# Stepwise mutation of a nanobody against a bacteriocin-protection protein

The target is a bacteriocin-protection protein from Bacillales.

Target sequence: MVKKSSDLPVMSFADPLSFESWLDDNYTLPGIRLQIAKKNSGVVTISYNEALDVALCYGWVDSQKEALDEKTWLQRFTPRGAKSIWSKVNKDKTEQLITTERMKTPGYQAIEVAKKNGNWDKAYESQSIASLPEDFAIELELP

Starting nanobody, numbered sequentially rather than by an antibody scheme: QVQLQESGGGLVQPGGSLRLSCAASGTSIKYNILGWYRQAPGKERELVASINAGGSTTYAESVEGRFTISRDNVKNTLYLQMNSLKPEDTAMYYCRDASYGSWGQGTQVTVSS

All structures and binding outcomes described here are computed predictions, not measurements.

## Step 1: Asn32Ile/Ala53Glu/Ser56Arg

In the nanobody's CDR1 loop, Asn32 grazes target Met11. In CDR2, Ala53 rests on target Ser12 and hydrogen-bonds to it through its backbone, while Ser56 lies against target Val43 and bonds to the Val44 backbone.

The triple mutation is predicted to diminish binding sharply. No reliable pose emerges. Long, charged side chains may crowd the CDR2 contact, but no single mutation can be blamed.

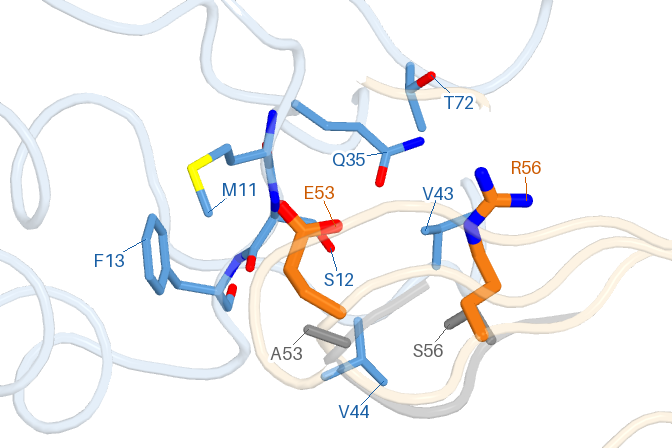
Ala53Glu and Ser56Arg overlaid on the parent pose near target Ser12, Val43 and Val44, with old side chains gray, new ones orange and target residues blue. The close-ups each come from a single predicted structure, whose polar contacts are dashed; the text counts only contacts that most of the models share.

## Step 2: Tyr31Ala

Tyr31 in CDR1 nestles against target Met11, Phe13 and Trp22, and its backbone hydrogen-bonds to that of Ser12.

Trimming it to alanine is predicted to diminish binding. Ala31 keeps the backbone bond and the Phe13 contact but loses Met11 and Trp22. A methyl group is probably too small to cover this hydrophobic patch.

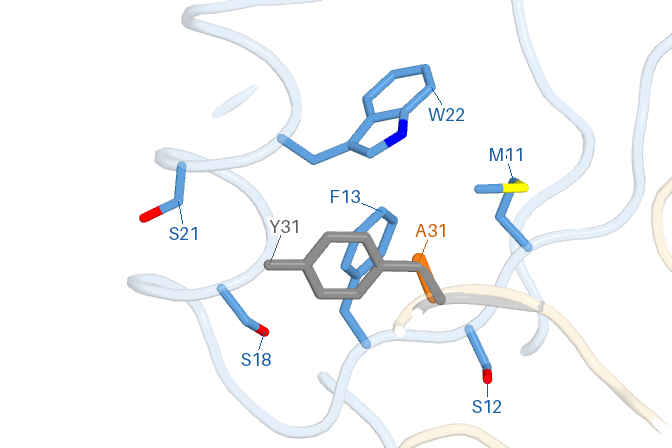
Tyr31Ala beside target Met11, Ser12, Phe13 and Trp22.

## Step 3: Asn52Trp

Asn52 in CDR2 hydrogen-bonds to target Gln35 and the Val44 backbone.

Tryptophan here is predicted to diminish binding greatly, and the nanobody cannot be placed with confidence. The bulky indole likely neither fits the space nor reproduces the small amide's polar contacts.

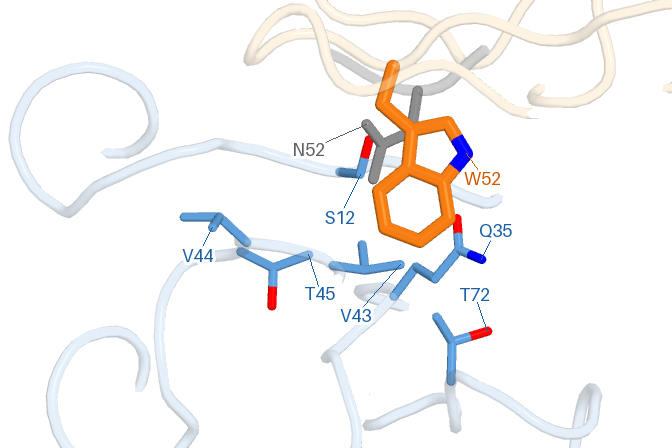
Asn52Trp with target Ser12, Gln35 and Val44.

## Step 4: Asn52Gly/Gly54Pro/Ser56Tyr

These mutations all fall in CDR2, where Asn52 and Ser56 bond to the target's Val44 backbone and Gly54 brushes Ala14 and Val44.

Binding is predicted to stay about the same, so the parent sequence is retained. The pose shifts: Gly52 only skims target Ser12, Pro54 meets Ala14 and makes a backbone hydrogen bond with Val44, and Tyr56 lies against Val43, Asp69 and Thr72, bonding to Asp69. Binder Tyr31, Ile33 and Ala53 lose their packing against target Met11, Gln35 and Ser12, respectively. Gains and losses appear to cancel.

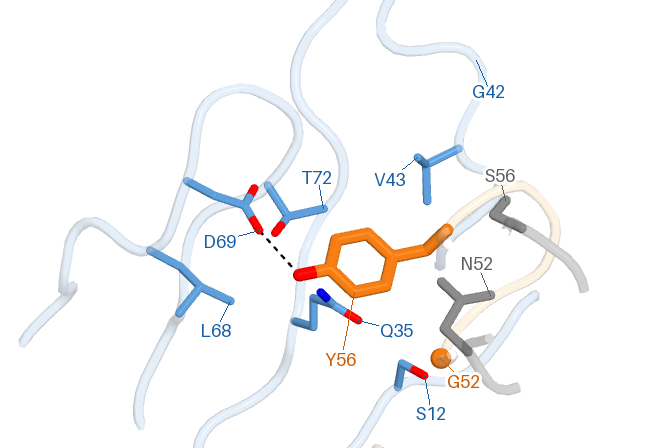
Ser56Tyr and Asn52Gly among target Ser12, Gln35, Val43, Asp69 and Thr72.

## Step 5: Ser56Phe/Ser99Phe

Binder Ser56 contacts target Val43 and Val44, while Ser99 in CDR3 bonds to the target's Val10 backbone through both its own backbone and its hydroxyl.

The phenylalanines are predicted to diminish binding severely, leaving no trustworthy pose. Lost hydroxyls or added bulk at either site could be responsible.

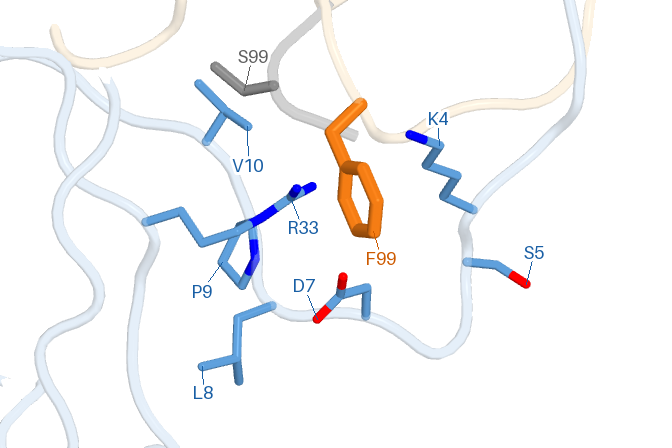
Ser99Phe near target Leu8, Pro9, Val10 and Arg33.

## Step 6: Gly55Asp/Ala98Phe/Tyr100Phe

Gly55 in CDR2 and Ala98 in CDR3 have no lasting contact with the target, whereas Tyr100 leans on target Pro9.

Together the mutations are predicted to diminish binding sharply. The complex is too uncertain to inspect, and the old contacts offer little explanation, though a change in loop shape is possible.

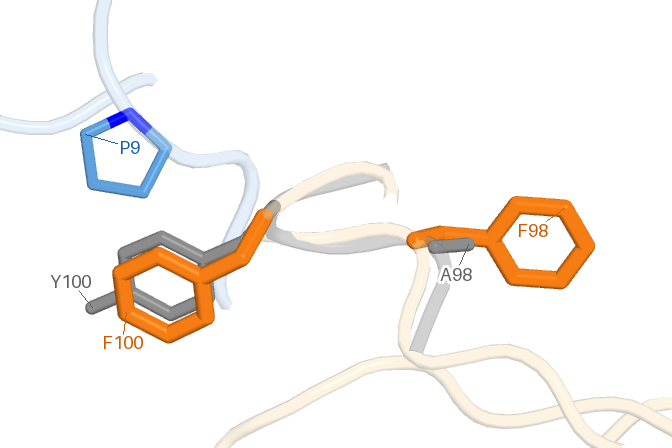
Ala98Phe and Tyr100Phe superimposed on the parent pose, with target Pro9.

## Step 7: Asn52Thr/Ser56Gly

Binder Asn52 and Ser56 both hold the target's Val44 backbone, and they also contact Gln35 and Val43, respectively.

Replacing the pair is predicted to diminish binding greatly, and no dependable pose remains. Threonine has less reach than asparagine and glycine has no hydroxyl, so CDR2 plausibly loses its grip without the compensation seen in step 4.

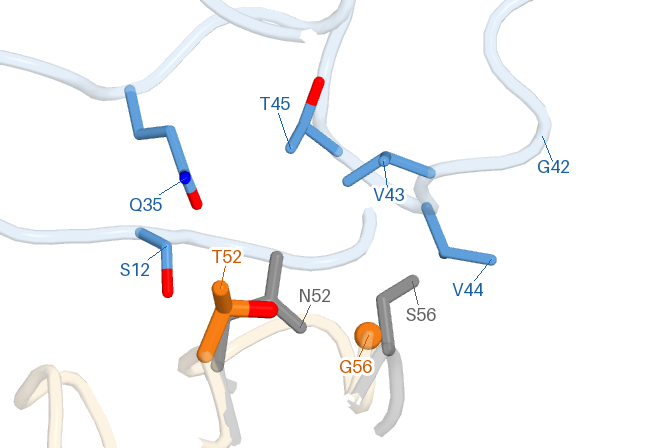
Asn52Thr and Ser56Gly laid over the parent pose near target Gln35, Val43 and Val44.

## Step 8: Tyr31His/Ala98Asn

Binder Tyr31 covers the target's Met11, Phe13 and Trp22 patch, while Ala98 has no regular partner across the interface.

This pair is predicted to boost binding, and the variant becomes the parent sequence. His31 keeps the whole patch and the backbone bond to target Ser12, suggesting that a smaller ring suffices. Asn98 just reaches target Val10. Either mutation could account for the gain.

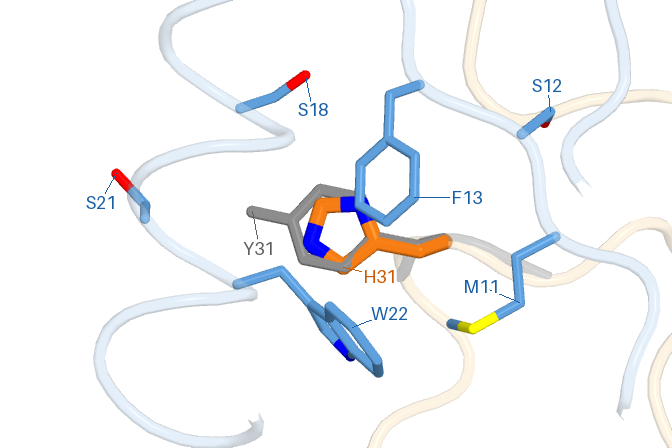
Tyr31His beside target Met11, Ser12, Phe13 and Trp22.

## Step 9: Asn52Thr/Asn98Ile

Binder Asn52 bonds to target Gln35 and Val44, and the newly introduced Asn98 brushes target Val10.

The combination is predicted to diminish binding severely, with no credible pose. Threonine at 52 has now fared badly both with and without Ser56, which hints that the amide matters, although Ile98 may contribute.

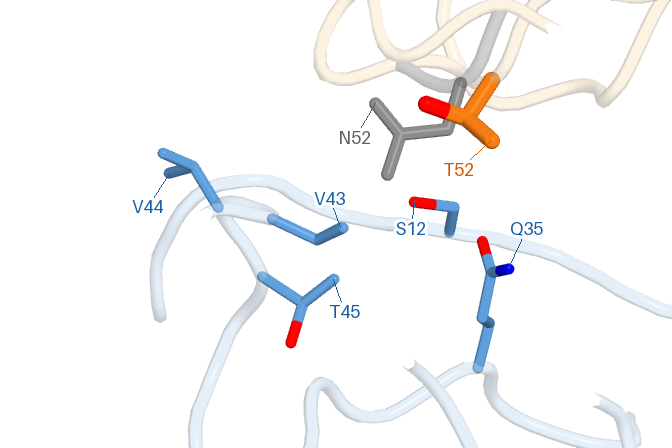
Asn52Thr with target Ser12, Gln35 and Val44.

## Step 10: Ser56Gly

Binder Ser56, which sits against target Val43 and bonds to the Val44 backbone, now changes alone.

Removing this small side chain is predicted to diminish binding sharply. Gly56 makes no persistent contact, and binder Asn52 also loses its bond to Val44. The serine therefore seems both to grip the target and to keep the neighboring part of CDR2 in position.

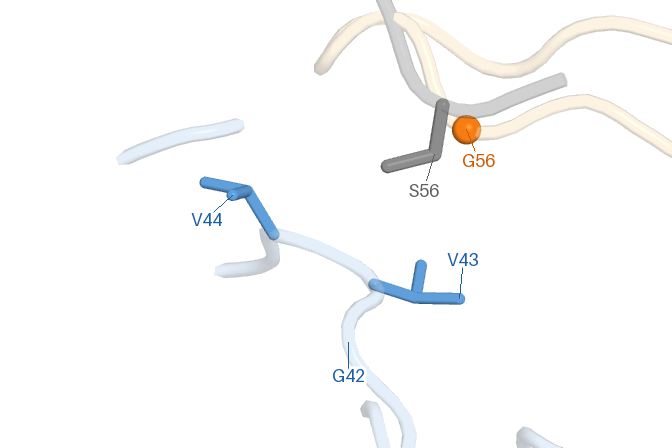
Ser56Gly next to target Gly42, Val43 and Val44.

## Step 11: Asn52His/Ser56Asp

Binder Asn52 and Ser56, the partners of the target's Val44 backbone, are exchanged for other polar residues.

These mutations are predicted to diminish binding greatly, and the nanobody's placement becomes uncertain. Polarity alone seems insufficient: histidine alters the bonding geometry, and charged aspartate cannot donate a hydrogen bond as serine can.

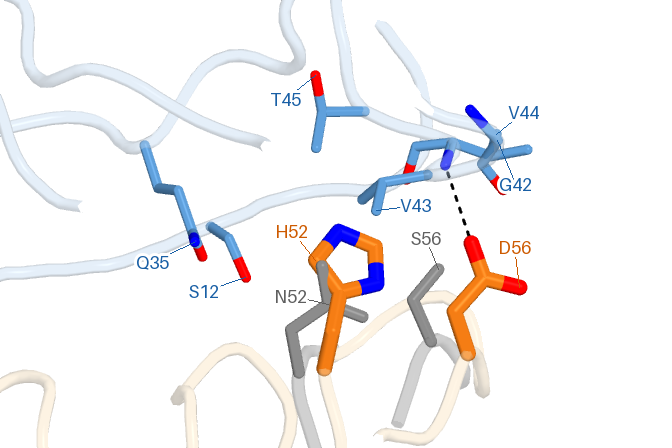
Asn52His and Ser56Asp near target Gln35, Val43 and Val44.

## Step 12: Ser99Gly

Ser99 in CDR3 engages the target's Val10 backbone with both main chain and side chain.

Glycine is predicted to boost binding and joins the parent sequence. The hydroxyl bond disappears while the backbone bond stays, so the contacts do not explain the gain. Perhaps glycine lets the loop make that backbone pairing with less strain.

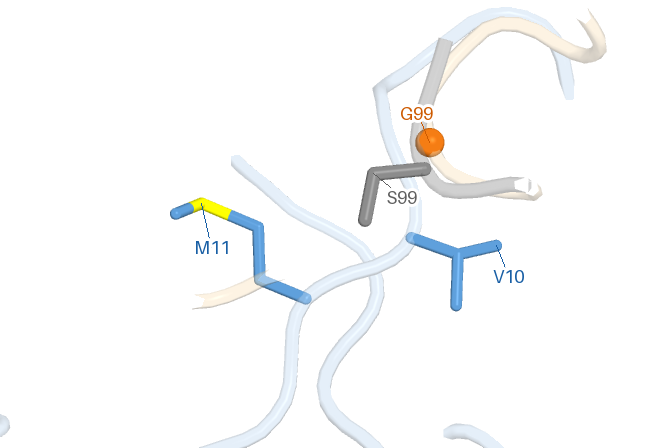
Ser99Gly alongside target Val10 and Met11.

## Step 13: Gly54Ala/Asn98Asp/Tyr100Glu

Binder Gly54 lightly touches target Ser12, Ala14 and Val44. In CDR3, Asn98 grazes target Val10 and Tyr100 rests on Pro9.

The set is predicted to boost binding, and all three mutations are carried forward. Ala54 now fits against Ala14 and Val44, nonpolar partners that suit a methyl group. Asp98 still grazes Val10, while Glu100 gives up Pro9 and only skims target Ser5. The added negative charge may complement the target's N-terminal lysines, but this step cannot separate the contributions.

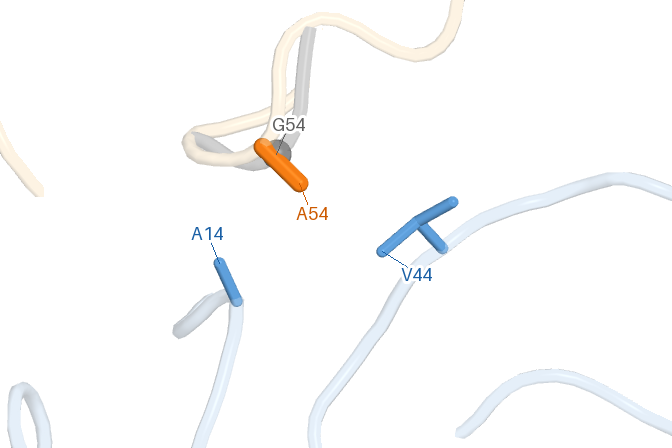
Gly54Ala with target Ala14 and Val44.

## Step 14: Asp98Asn

Binder Asp98, in marginal contact with target Val10, returns to asparagine, keeping its shape but losing its charge.

The reversal is predicted to diminish binding sharply. Asn98 touches Val10 just as lightly, so direct contacts give no reason. Aspartate matters in this background, possibly through longer-range attraction to nearby target Lys3.

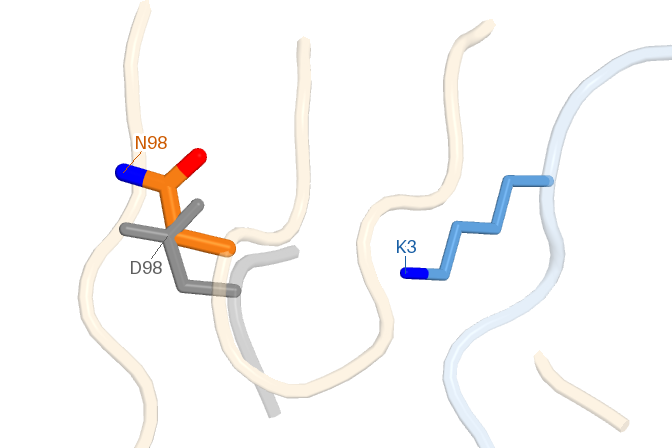
Asp98Asn and target Lys3.

## Step 15: Asn32Leu/Leu34Met

In CDR1, Asn32 now brushes target Val10, and Leu34 has no sustained contact with the target.

Changing both is predicted to diminish binding. Leu32 skims target Val10 and Ser12, Met34 gains no partner, and binder Gly99 loses its backbone bond to Val10. The cost may be indirect, with changes in CDR1 disturbing CDR3.

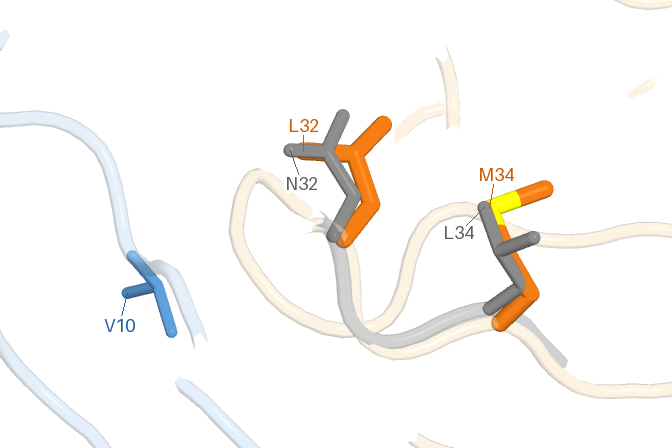
Asn32Leu and Leu34Met with target Val10.

## Step 16: Asn32Leu/Ala54Gly

Binder Asn32 only grazes target Val10, whereas Ala54 sits snugly against target Ala14 and Val44.

This variant is predicted to diminish binding. Leu32 finds no stable contact, and Gly54 merely brushes target Ser12, Ala14 and Val44. Binder His31 gains a bond to the Ser12 backbone, but Gly99 again loses its bond to Val10. That recurrence points toward Leu32, and the missing methyl at 54 may add to the cost.

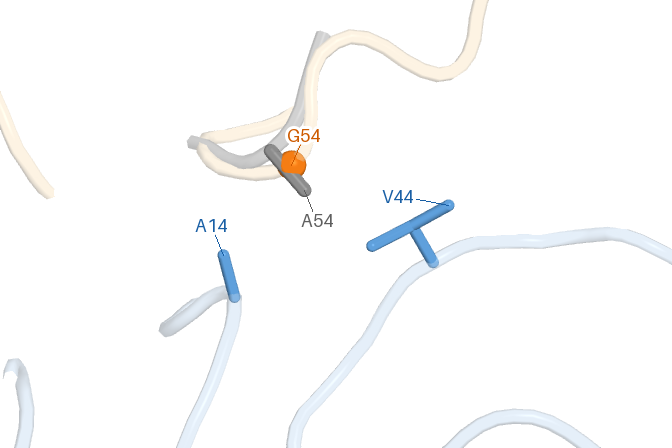
Ala54Gly beside target Ala14 and Val44.

## Step 17: His31Ala

Binder His31 lies against target Met11, Phe13 and Trp22 and pairs with the Ser12 backbone.

Alanine is predicted to diminish binding greatly. As in step 2, the backbone bond and Phe13 contact survive while Met11 and Trp22 are lost, supporting the idea that this patch needs the broad surface of a ring.

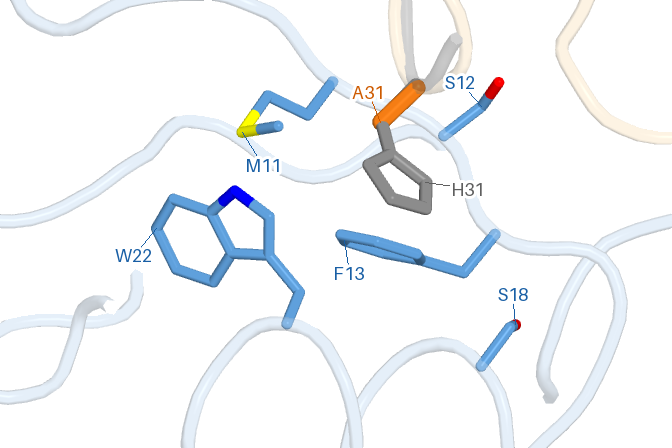
His31Ala near target Met11, Ser12, Phe13 and Trp22.

## The resulting design and the target's preferences

The best design comes from step 13 and carries Tyr31His/Gly54Ala/Ala98Asp/Ser99Gly/Tyr100Glu. Together these mutations are predicted to boost binding greatly over the start, and the interface is modelled with confidence.

Final sequence: QVQLQESGGGLVQPGGSLRLSCAASGTSIKHNILGWYRQAPGKERELVASINAAGSTTYAESVEGRFTISRDNVKNTLYLQMNSLKPEDTAMYYCRDDGEGSWGQGTQVTVSS

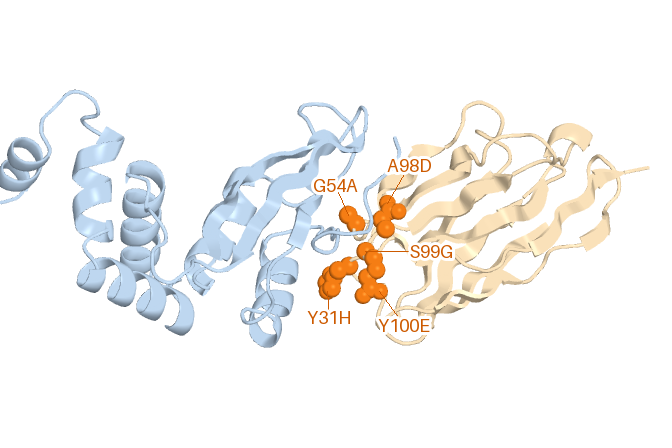
The final complex, with the target pale blue, the nanobody pale orange and side chains that differ from the start as orange spheres.

In CDR1, the predictions favor a ring at binder position 31, histidine in the best design, covering target Met11, Phe13 and Trp22. Ile33, never mutated, adds packing against target Val10 and Gln35.

In CDR2, they favor compact residues: Asn52 bonding to target Gln35 and Val44, Ala53 on Ser12, Ala54 against Ala14 and Val44, and Ser56 holding Val43 and Val44. The Gly52/Pro54/Tyr56 arrangement is tolerated, but brings no predicted gain.

In CDR3, they favor a negative charge at 98 and glycine at 99, whose backbone pairs with target Val10. Glu100, like Ala54, is never tested alone, so its own value is uncertain.

The predictions argue against alanine at binder position 31, tryptophan at 52, glycine at 56 and neutralizing Asp98. Leucine or isoleucine at 32 and bulky hydrophobic residues at 98 or 99 also look unfavorable, though that evidence comes only from combined mutations.